Client: The target is a DUF1330 domain-containing protein from Pseudomonadota: MEAVNPTPEQLEQVLANTPKDQPVVMLNLLRFRDWAAYKDDEPELTGREAYKLYMQEAAECVKSVGAEVIWSGRSVGSLIAPPDESWDQVLLVRYPSIDAFMAMIESPDYKGIVRHRTAAVQDSRLVANLEG

The starting design is a 94-residue minibinder: SARAELEALMARYGVSPLSQISLEHAFDLVDTGRDPERGARILARLFERRKLDEGVVEVLRWLFERIKNHPNPEVRETGREALPRAEAQLERLR

Folding the sequences together gives this model.
């Protein structure tokens, strides 16, 4: 089952279950659409191009809450996974706290640019992790 | 390596950073064998873009030439169909 955006229910669960006084590392697994799926008149972009625009504009949002992309990589294949599961890119983003992550995604600046991510991504996983 | 050759071509023809991302993504899908049919579809779709600069067409020509004998039939057909159209487009620009 493909997943692009978090549900309110999952956000509430993670927020409730995550200690507030520790950094959180968000693991992003991303598979891009062949062609970006904007709702209205669309730029002629691949999903990968739309995701680059998202990351360019999200960079200030990430920085503003004290977060940092600590690792990024291009996927070359899944050695252990359900059949037909594949990913294009992996990102690890460290936030000072789960509250910092929530503040970013709720901010007006982030809300103004998240449409690029929605248009770019066919499937994704976003997993919150404590260091450890 | 083929990846290094692609990077050199993109630099030689002044391909924008945004276009480089898509060309590299499609190349990786084909070259690694991870999903060569997706890679070919992306290349074909990039070639159909209305505002397509000459540098991107030069790189696409190289990629279509590279895949025209690919063992996957969809990938092979994509290259064989698109290559003469890319060559014709570049000839018109001369």
């Amino acid at each position: 089952m493909e997943a692009v955006n978090p549900t309110p229910e999952q956000l509430e669960q993670v927020l409730a279950n995550t200690p507030k006084d520790q950094p959180v590392v968000m693991l992003n697994l991303l598979r891009f659409r062949d062609w970006a799926a904007y709702k209205d008149d669309e730029p002629e972009l691949t999903g990968r191009e739309a995701y680059k625009l998202y990351m360019q504009e999200a960079a200030e949002c990430v920085k503003s809450v004290g977060a940092e992309v600590i690792w990024s990589g291009r996927s070359v294949g899944s050695l252990i996974a359900p059949p037909d599961e594949s990913w294009d890119q992996v990102l690890l983003v460290r936030y000072p706290s789960i509250d910092a992550f929530m503040a970013m995604i709720e901010s007006p600046d982030y809300k103004g640019i998240v449409r690029h991510r929605t248009a770019a991504v066919q499937d994704s996983r976003l997993v919150a992790n404590l260091e450890g | 390596s083929a990846r290094a050759e692609l990077e050199a071509l993109m630099a030689r023809y002044g391909v924008s950073p945004l276009s480089q991302i898509s060309l590299e993504h499609a190349f990786d899908l084909v070259d690694t064998g991870r999903d060569p049919e997706r890679g070919a579809r992306i290349l074909a779709r990039l070639f159909e873009r209305r505002k397509l600069d000459e540098g991107v067409v030069e790189v696409l020509r190289w990629l279509f030439e590279r895949i025209k004998n690919h063992p996957n039939p969809e990938v092979r057909e994509t290259g064989r169909e698109a290559l003469p159209r890319a060559e014709a487009q570049l000839e018109r620009l001369r």

How does it sit?

Consultant: All structures and outcomes here are computed, and only experiments could confirm them. On binder helix 2, Leu18, Ile21 and Ser22 meet the target's Thr46 to Leu53 stretch, His25 lies against target Arg48 and Asp88, and Asp28 pairs with target Arg74. Arginines in the following loop and helix 3 reach target Asp34, Glu44, Glu49 and Asp88. Residues are the binder's unless I assign them to the target.

Client: Would His25Phe/Glu54Arg make a stronger or weaker binder?

Consultant: Stronger, by prediction, so it becomes the template, our running best. Phe25 keeps histidine's contacts and adds target Phe32, plausibly a favorable meeting of aromatic rings. Arg54 in helix 4 has no lasting contact, though this round doesn't separate the substitutions.

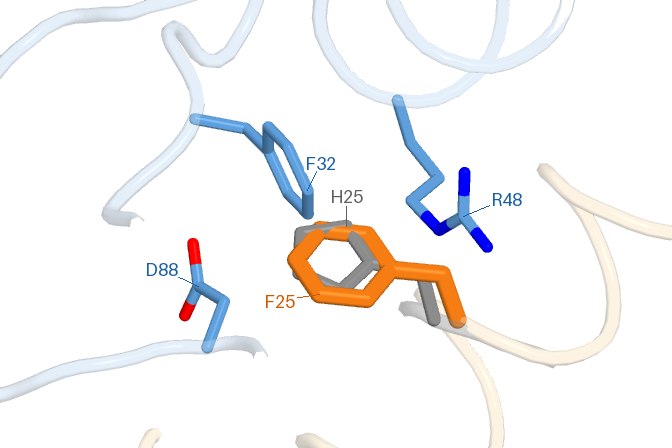
His25Phe by target Phe32, Arg48 and Asp88, with the old side chain gray, the new orange and the target blue. Dashes in these pictures mark polar contacts in a single prediction; the text goes by what most predictions agree on, which may be fewer bonds.

Client: Does Arg50Gln weaken or strengthen the association?

Consultant: It is predicted to weaken it. This helix 3 position keeps its backbone hydrogen bond to target Glu44 and adds packing there, but losing a positive charge near target acids may cost more.

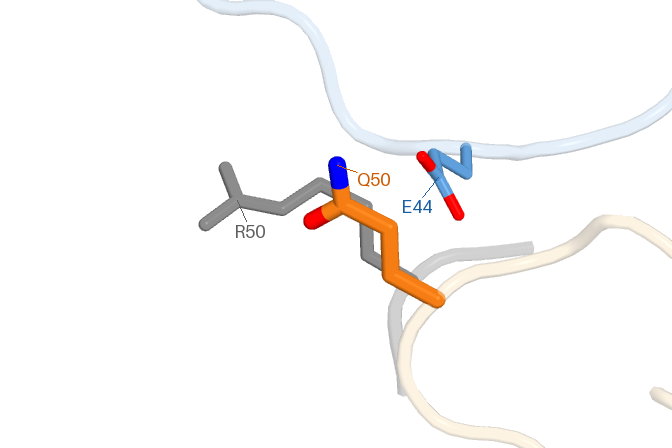
Arg50Gln beside target Glu44.

Client: Should Ser22Ile bind worse than the template?

Consultant: Yes, far worse in the model, with no reliable placement. Ser22 hydrogen-bonds to target Thr46 and Glu49; isoleucine lacks the hydroxyl and probably crowds them.

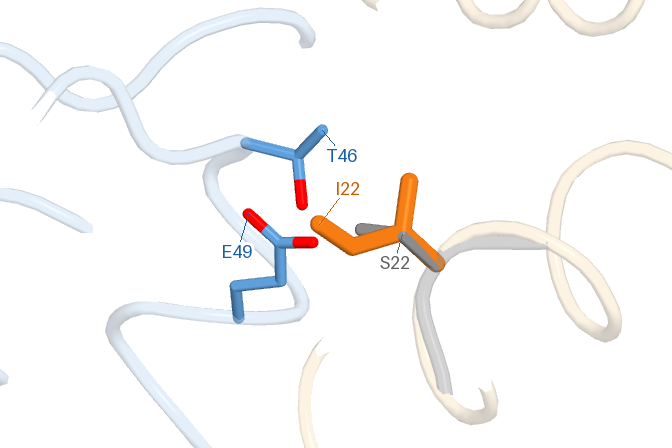
Ser22Ile on the earlier pose, with target Thr46 and Glu49.

Client: Should I expect Phe25Gln to boost binding?

Consultant: No, expect a decline. Glutamine retains target Arg48 but loses target Phe32 and Asp88, suggesting that the broad nonpolar ring fills this site better.

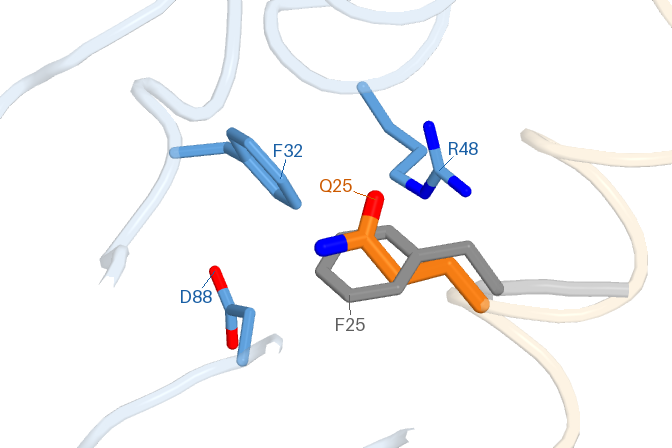
Phe25Gln with target Phe32, Arg48 and Asp88.

Client: Would you call Arg34Ser/Arg45Ile stronger or weaker?

Consultant: Much weaker, as modelled. In the loop, Arg34 forms a salt bridge with target Asp88 and a hydrogen bond to the target's Trp87 backbone; serine only grazes target Val76. Ile45 still meets target Trp35, so the loop is the likelier cause.

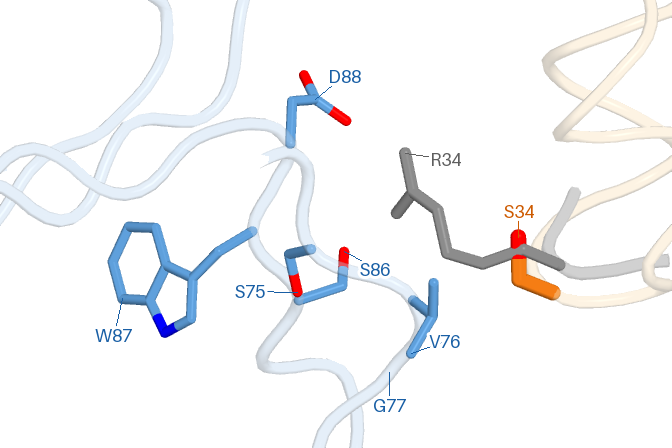
Arg34Ser near target Val76, Trp87 and Asp88.

Client: Does Phe25Leu/Ile42Trp/Arg45Leu/Glu48Leu loosen or tighten the association?

Consultant: It loosens it greatly in the prediction, leaving no trustworthy pose. The Phe25 ring goes, and tryptophan may be too bulky where Ile42 meets target Asp34, but neither change is isolated.

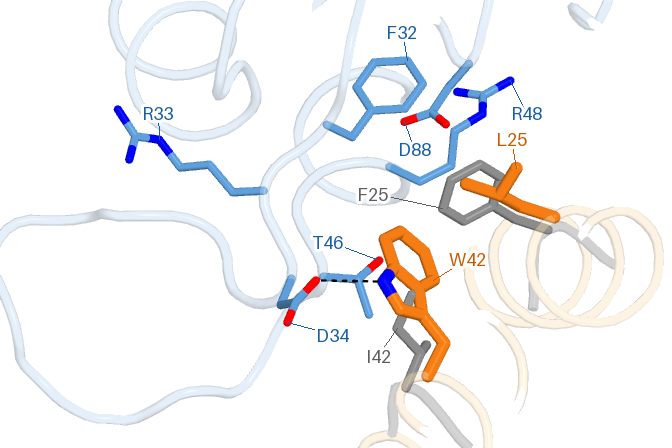
Ile42Trp and Phe25Leu near target Phe32, Asp34 and Arg48.

Client: Would Leu18Gly/Phe25Leu/Arg34Ser/Arg45Met bind worse than the template?

Consultant: Yes, the computed result is far worse, with no dependable pose. Glycine cannot replace Leu18's packing along the target helix, and serine probably forfeits the loop's salt bridge again.

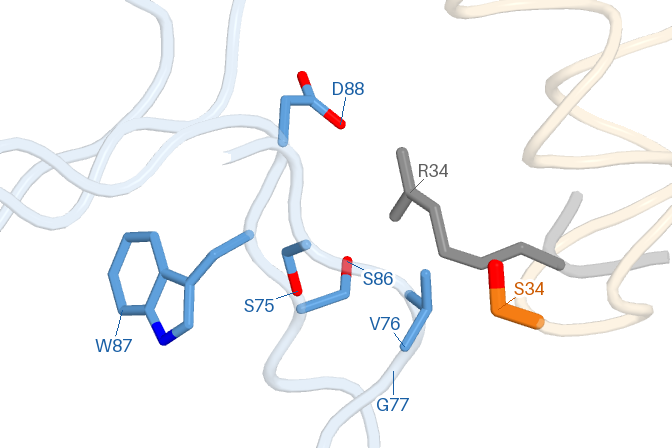
Arg34Ser beside target Val76, Trp87 and Asp88.

Client: Is a boost likely from Arg34Lys/Arg50His?

Consultant: No, expect a steep decline. Lys34 preserves arginine's contacts, whereas His50 lets go of target Glu44, and Arg41 loses its bridge to target Asp34. Either substitution could contribute.

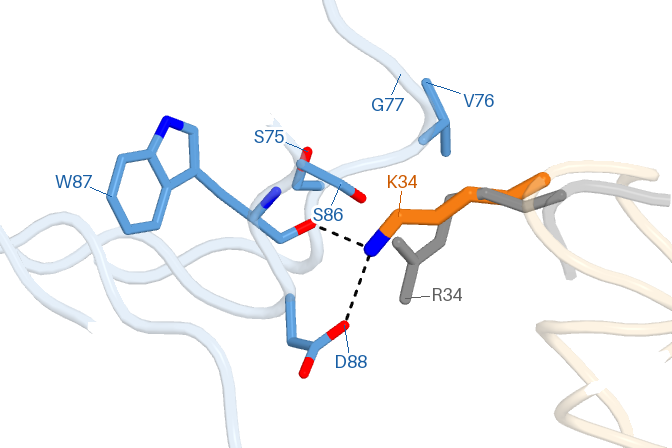
Arg34Lys with target Val76, Trp87 and Asp88.

Client: With Ile21Ala, is the binder stronger or weaker?

Consultant: Predicted stronger, and it becomes the template. Alanine still touches target Arg48 and now meets target Lys52. A smaller side chain may let the helices settle together, and alanine itself favors a helix.

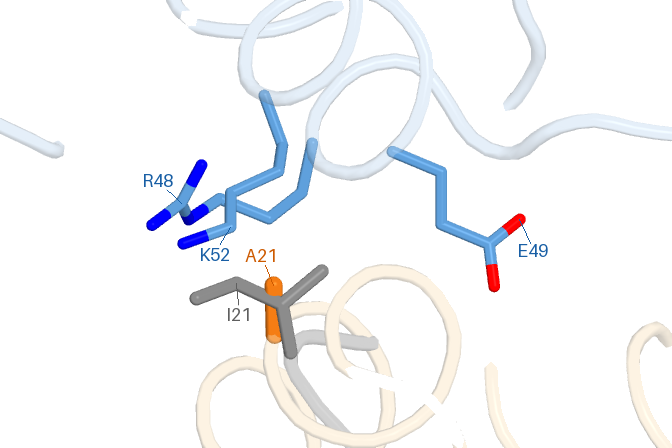
Ile21Ala facing target Arg48, Glu49 and Lys52.

Client: What does Leu18Phe/Val30Ile/Leu52Gly/Arg85Lys do to the association?

Consultant: It strengthens it in the model, and all four substitutions enter the template. Phe18 keeps target Glu49, Lys52 and Leu53 and extends to target Gln56. The other three make no steady contact, so the larger ring is the likeliest contributor, though they could affect the fold.

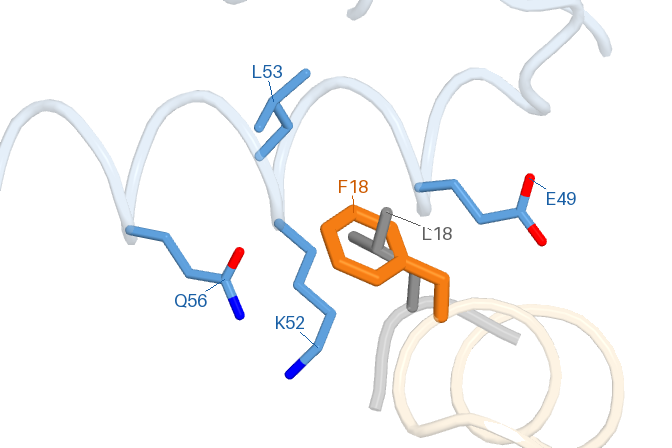
Leu18Phe along target Glu49, Lys52, Leu53 and Gln56.

Client: Should Ala21Glu/Ile42Ala bind less well than that template?

Consultant: Yes, far less well, by prediction. Glu21 gains salt bridges to target Arg48 and Lys52, but Ala42 loses target Asp34, Phe25 loses target Phe32, and Leu46 loses target Trp35. The new charge pairs apparently cannot repay the lost packing.

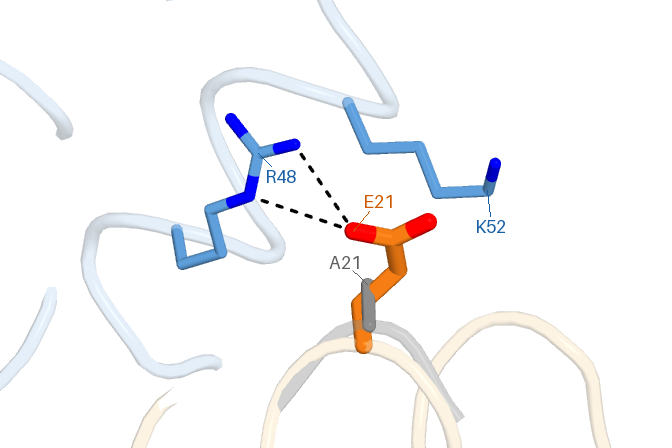
Ala21Glu with target Arg48 and Lys52.

Client: Should I expect a gain from Ala11Lys/Pro17Glu/Phe18Arg/Phe25Arg?

Consultant: No, expect a large drop, with no credible placement. Both interface phenylalanines become positive residues near target Arg48 and Lys52, which may add repulsion to poorer packing.

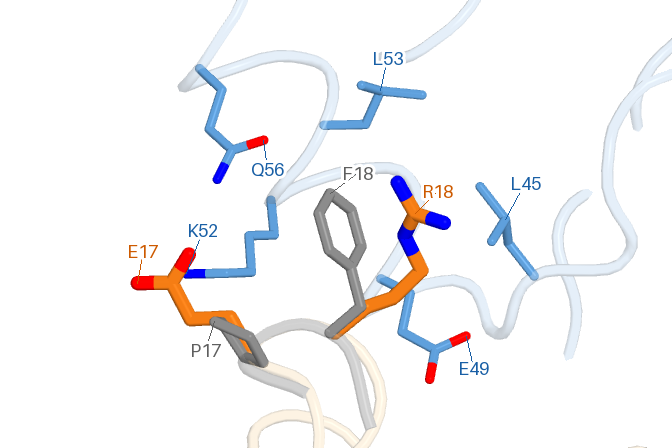
Phe18Arg and Pro17Glu on the earlier pose, near target Glu49, Lys52 and Leu53.

Client: Would Phe18Arg/Ser19Leu come out stronger or weaker?

Consultant: Much weaker, as computed. Arg18 keeps target Lys52 and Leu53 but gives up target Glu49 and Gln56. Leu19 settles against target Glu49 while Ser22 loses its hydrogen bond to it, probably a poor trade for a carboxylate.

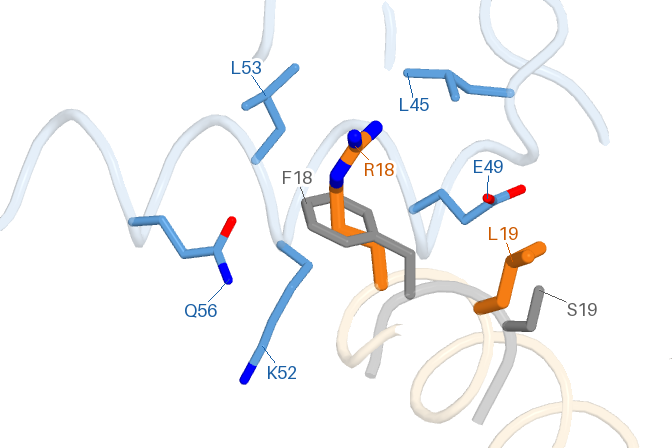
Phe18Arg and Ser19Leu by target Glu49, Lys52, Leu53 and Gln56.

Client: Does Asp28Ser/Ile42Arg/Arg45Asp/Arg50His weaken or strengthen binding?

Consultant: It is predicted to weaken it severely, and the pose is uncertain. The replaced residues held target Arg74, Asp34, Trp35, Glu44 and Glu49, so blame cannot be narrowed down.

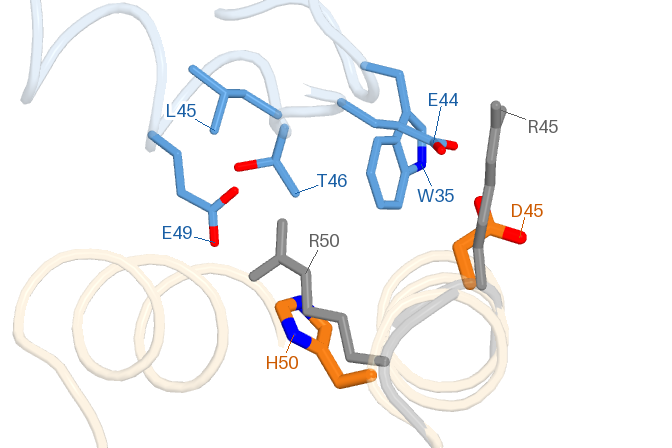
Arg50His and Arg45Asp on the earlier pose, with target Trp35, Glu44 and Glu49.

Client: Should Phe18Pro/Arg45Phe bind worse?

Consultant: No, about the same in the model, so the template stays. Pro18 loses target Gln56, while Phe45 keeps target Trp35 and spreads over the target loop from Pro43 to Thr46. Gains and losses may cancel.

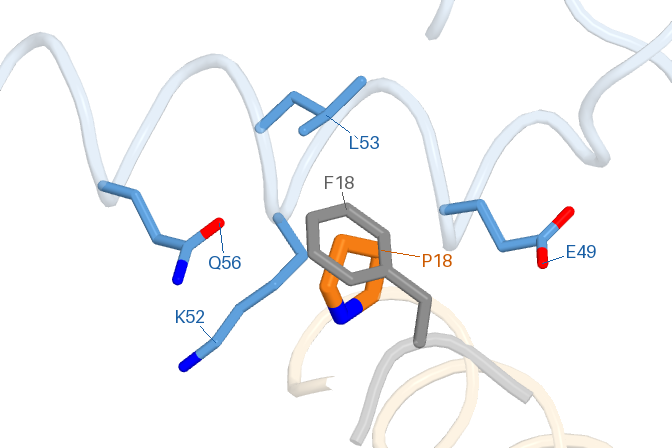
Phe18Pro beside target Glu49, Lys52, Leu53 and Gln56.

Client: Would Arg3Glu/Ile42Ser boost binding?

Consultant: No, expect a decline. In helix 1, Glu3 turns a like-charge encounter with target Arg74 into a salt bridge, but Ser42 loses target Asp34. As with Ala42, Leu46 also leaves target Trp35, hinting that isoleucine supports neighboring packing.

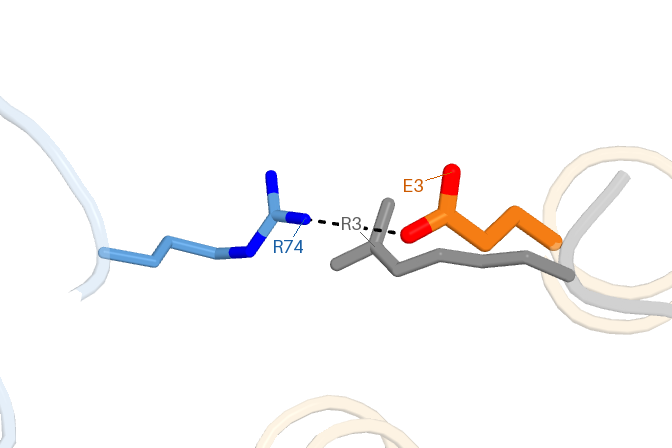
Arg3Glu with target Arg74.

Client: Would Asp28Pro give a stronger or weaker binder?

Consultant: Far weaker, by prediction, without a convincing pose. Proline removes the charge that pairs with target Arg74 and, lacking a backbone amide hydrogen, probably distorts helix 2.

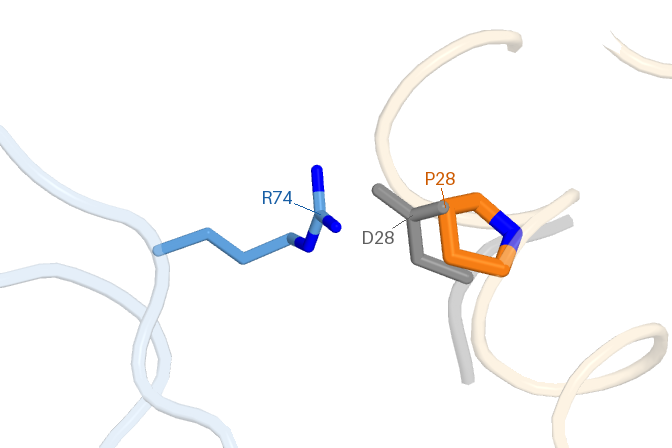
Asp28Pro beside target Arg74.

Client: How does Pro17Glu/Phe18Arg/Phe25His/Glu74Lys affect the association?

Consultant: It weakens it sharply, as modelled. Arg18 shifts toward target Leu45, leaving target Lys52, Leu53 and Gln56, and His25 misses target Phe32. The other two positions hardly engage the target, which points to the lost phenylalanines.

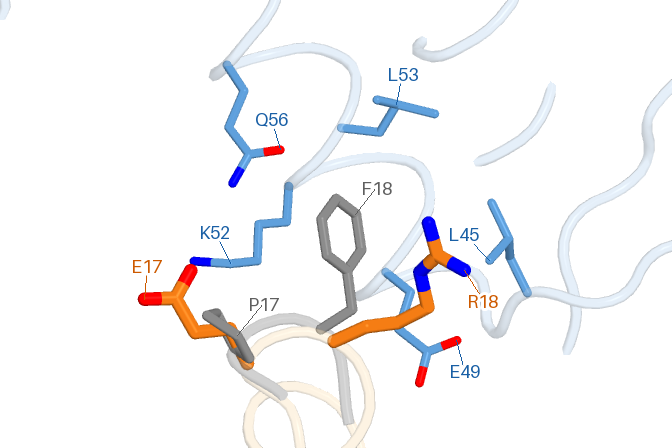
Phe18Arg and Pro17Glu near target Leu45, Glu49 and Lys52.

Client: Should Ser22His/Leu46Asn bind worse than the template?

Consultant: Yes, far worse in the prediction, with no reliable arrangement. Histidine, like isoleucine, may be too large for serine's place by target Thr46 and Glu49, while Asn46 offers target Trp35 less nonpolar surface.

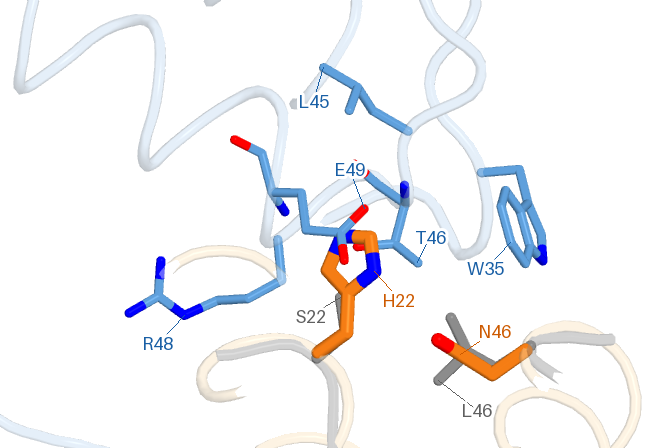
Ser22His and Leu46Asn on the earlier pose, with target Trp35, Thr46 and Glu49.

Client: Which design is best overall?

Consultant: The one carrying Leu18Phe/Ile21Ala/His25Phe/Val30Ile/Leu52Gly/Glu54Arg/Arg85Lys, which has a confidently modelled interface and is predicted to bind far better than the start: SARAELEALMARYGVSPFSQASLEFAFDLIDTGRDPERGARILARLFERRKGDRGVVEVLRWLFERIKNHPNPEVRETGREALPKAEAQLERLR

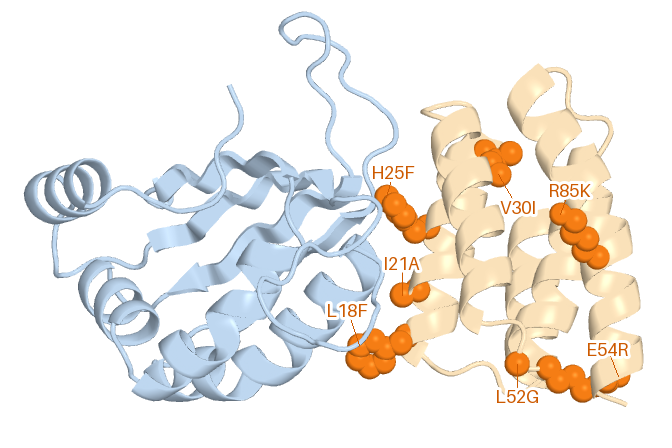
The final complex, target pale blue and binder pale orange, with side chains that differ from the start as orange spheres.

Client: What does this target want from a binder?

Consultant: The predictions favor a helix with two small residues between two aromatic rings. Phe18 covers the target helix from Glu49 to Gln56, Ala21 sits against target Arg48, Ser22 hydrogen-bonds to target Thr46 and Glu49, and Phe25 reaches target Phe32.

Around these, they favor complementary charges: Asp28 for target Arg74, Arg34 and Arg38 for the target's Asp88 and Asp34 patch, and Arg49 and Arg50 for target Glu44 and Glu49. Ile42 and Leu46 supply medium-sized nonpolar packing at target Asp34 and Trp35, while position 45 may accept a ring.

They disfavor bulk at 22, glutamine at 25 or 50, and proline at 28. Arginine at 18, serine at 34 and small residues at 42 also fare badly, though only seen alongside other substitutions. Avoid trading packing for a new salt bridge, since the variants that do so are predicted to bind worse.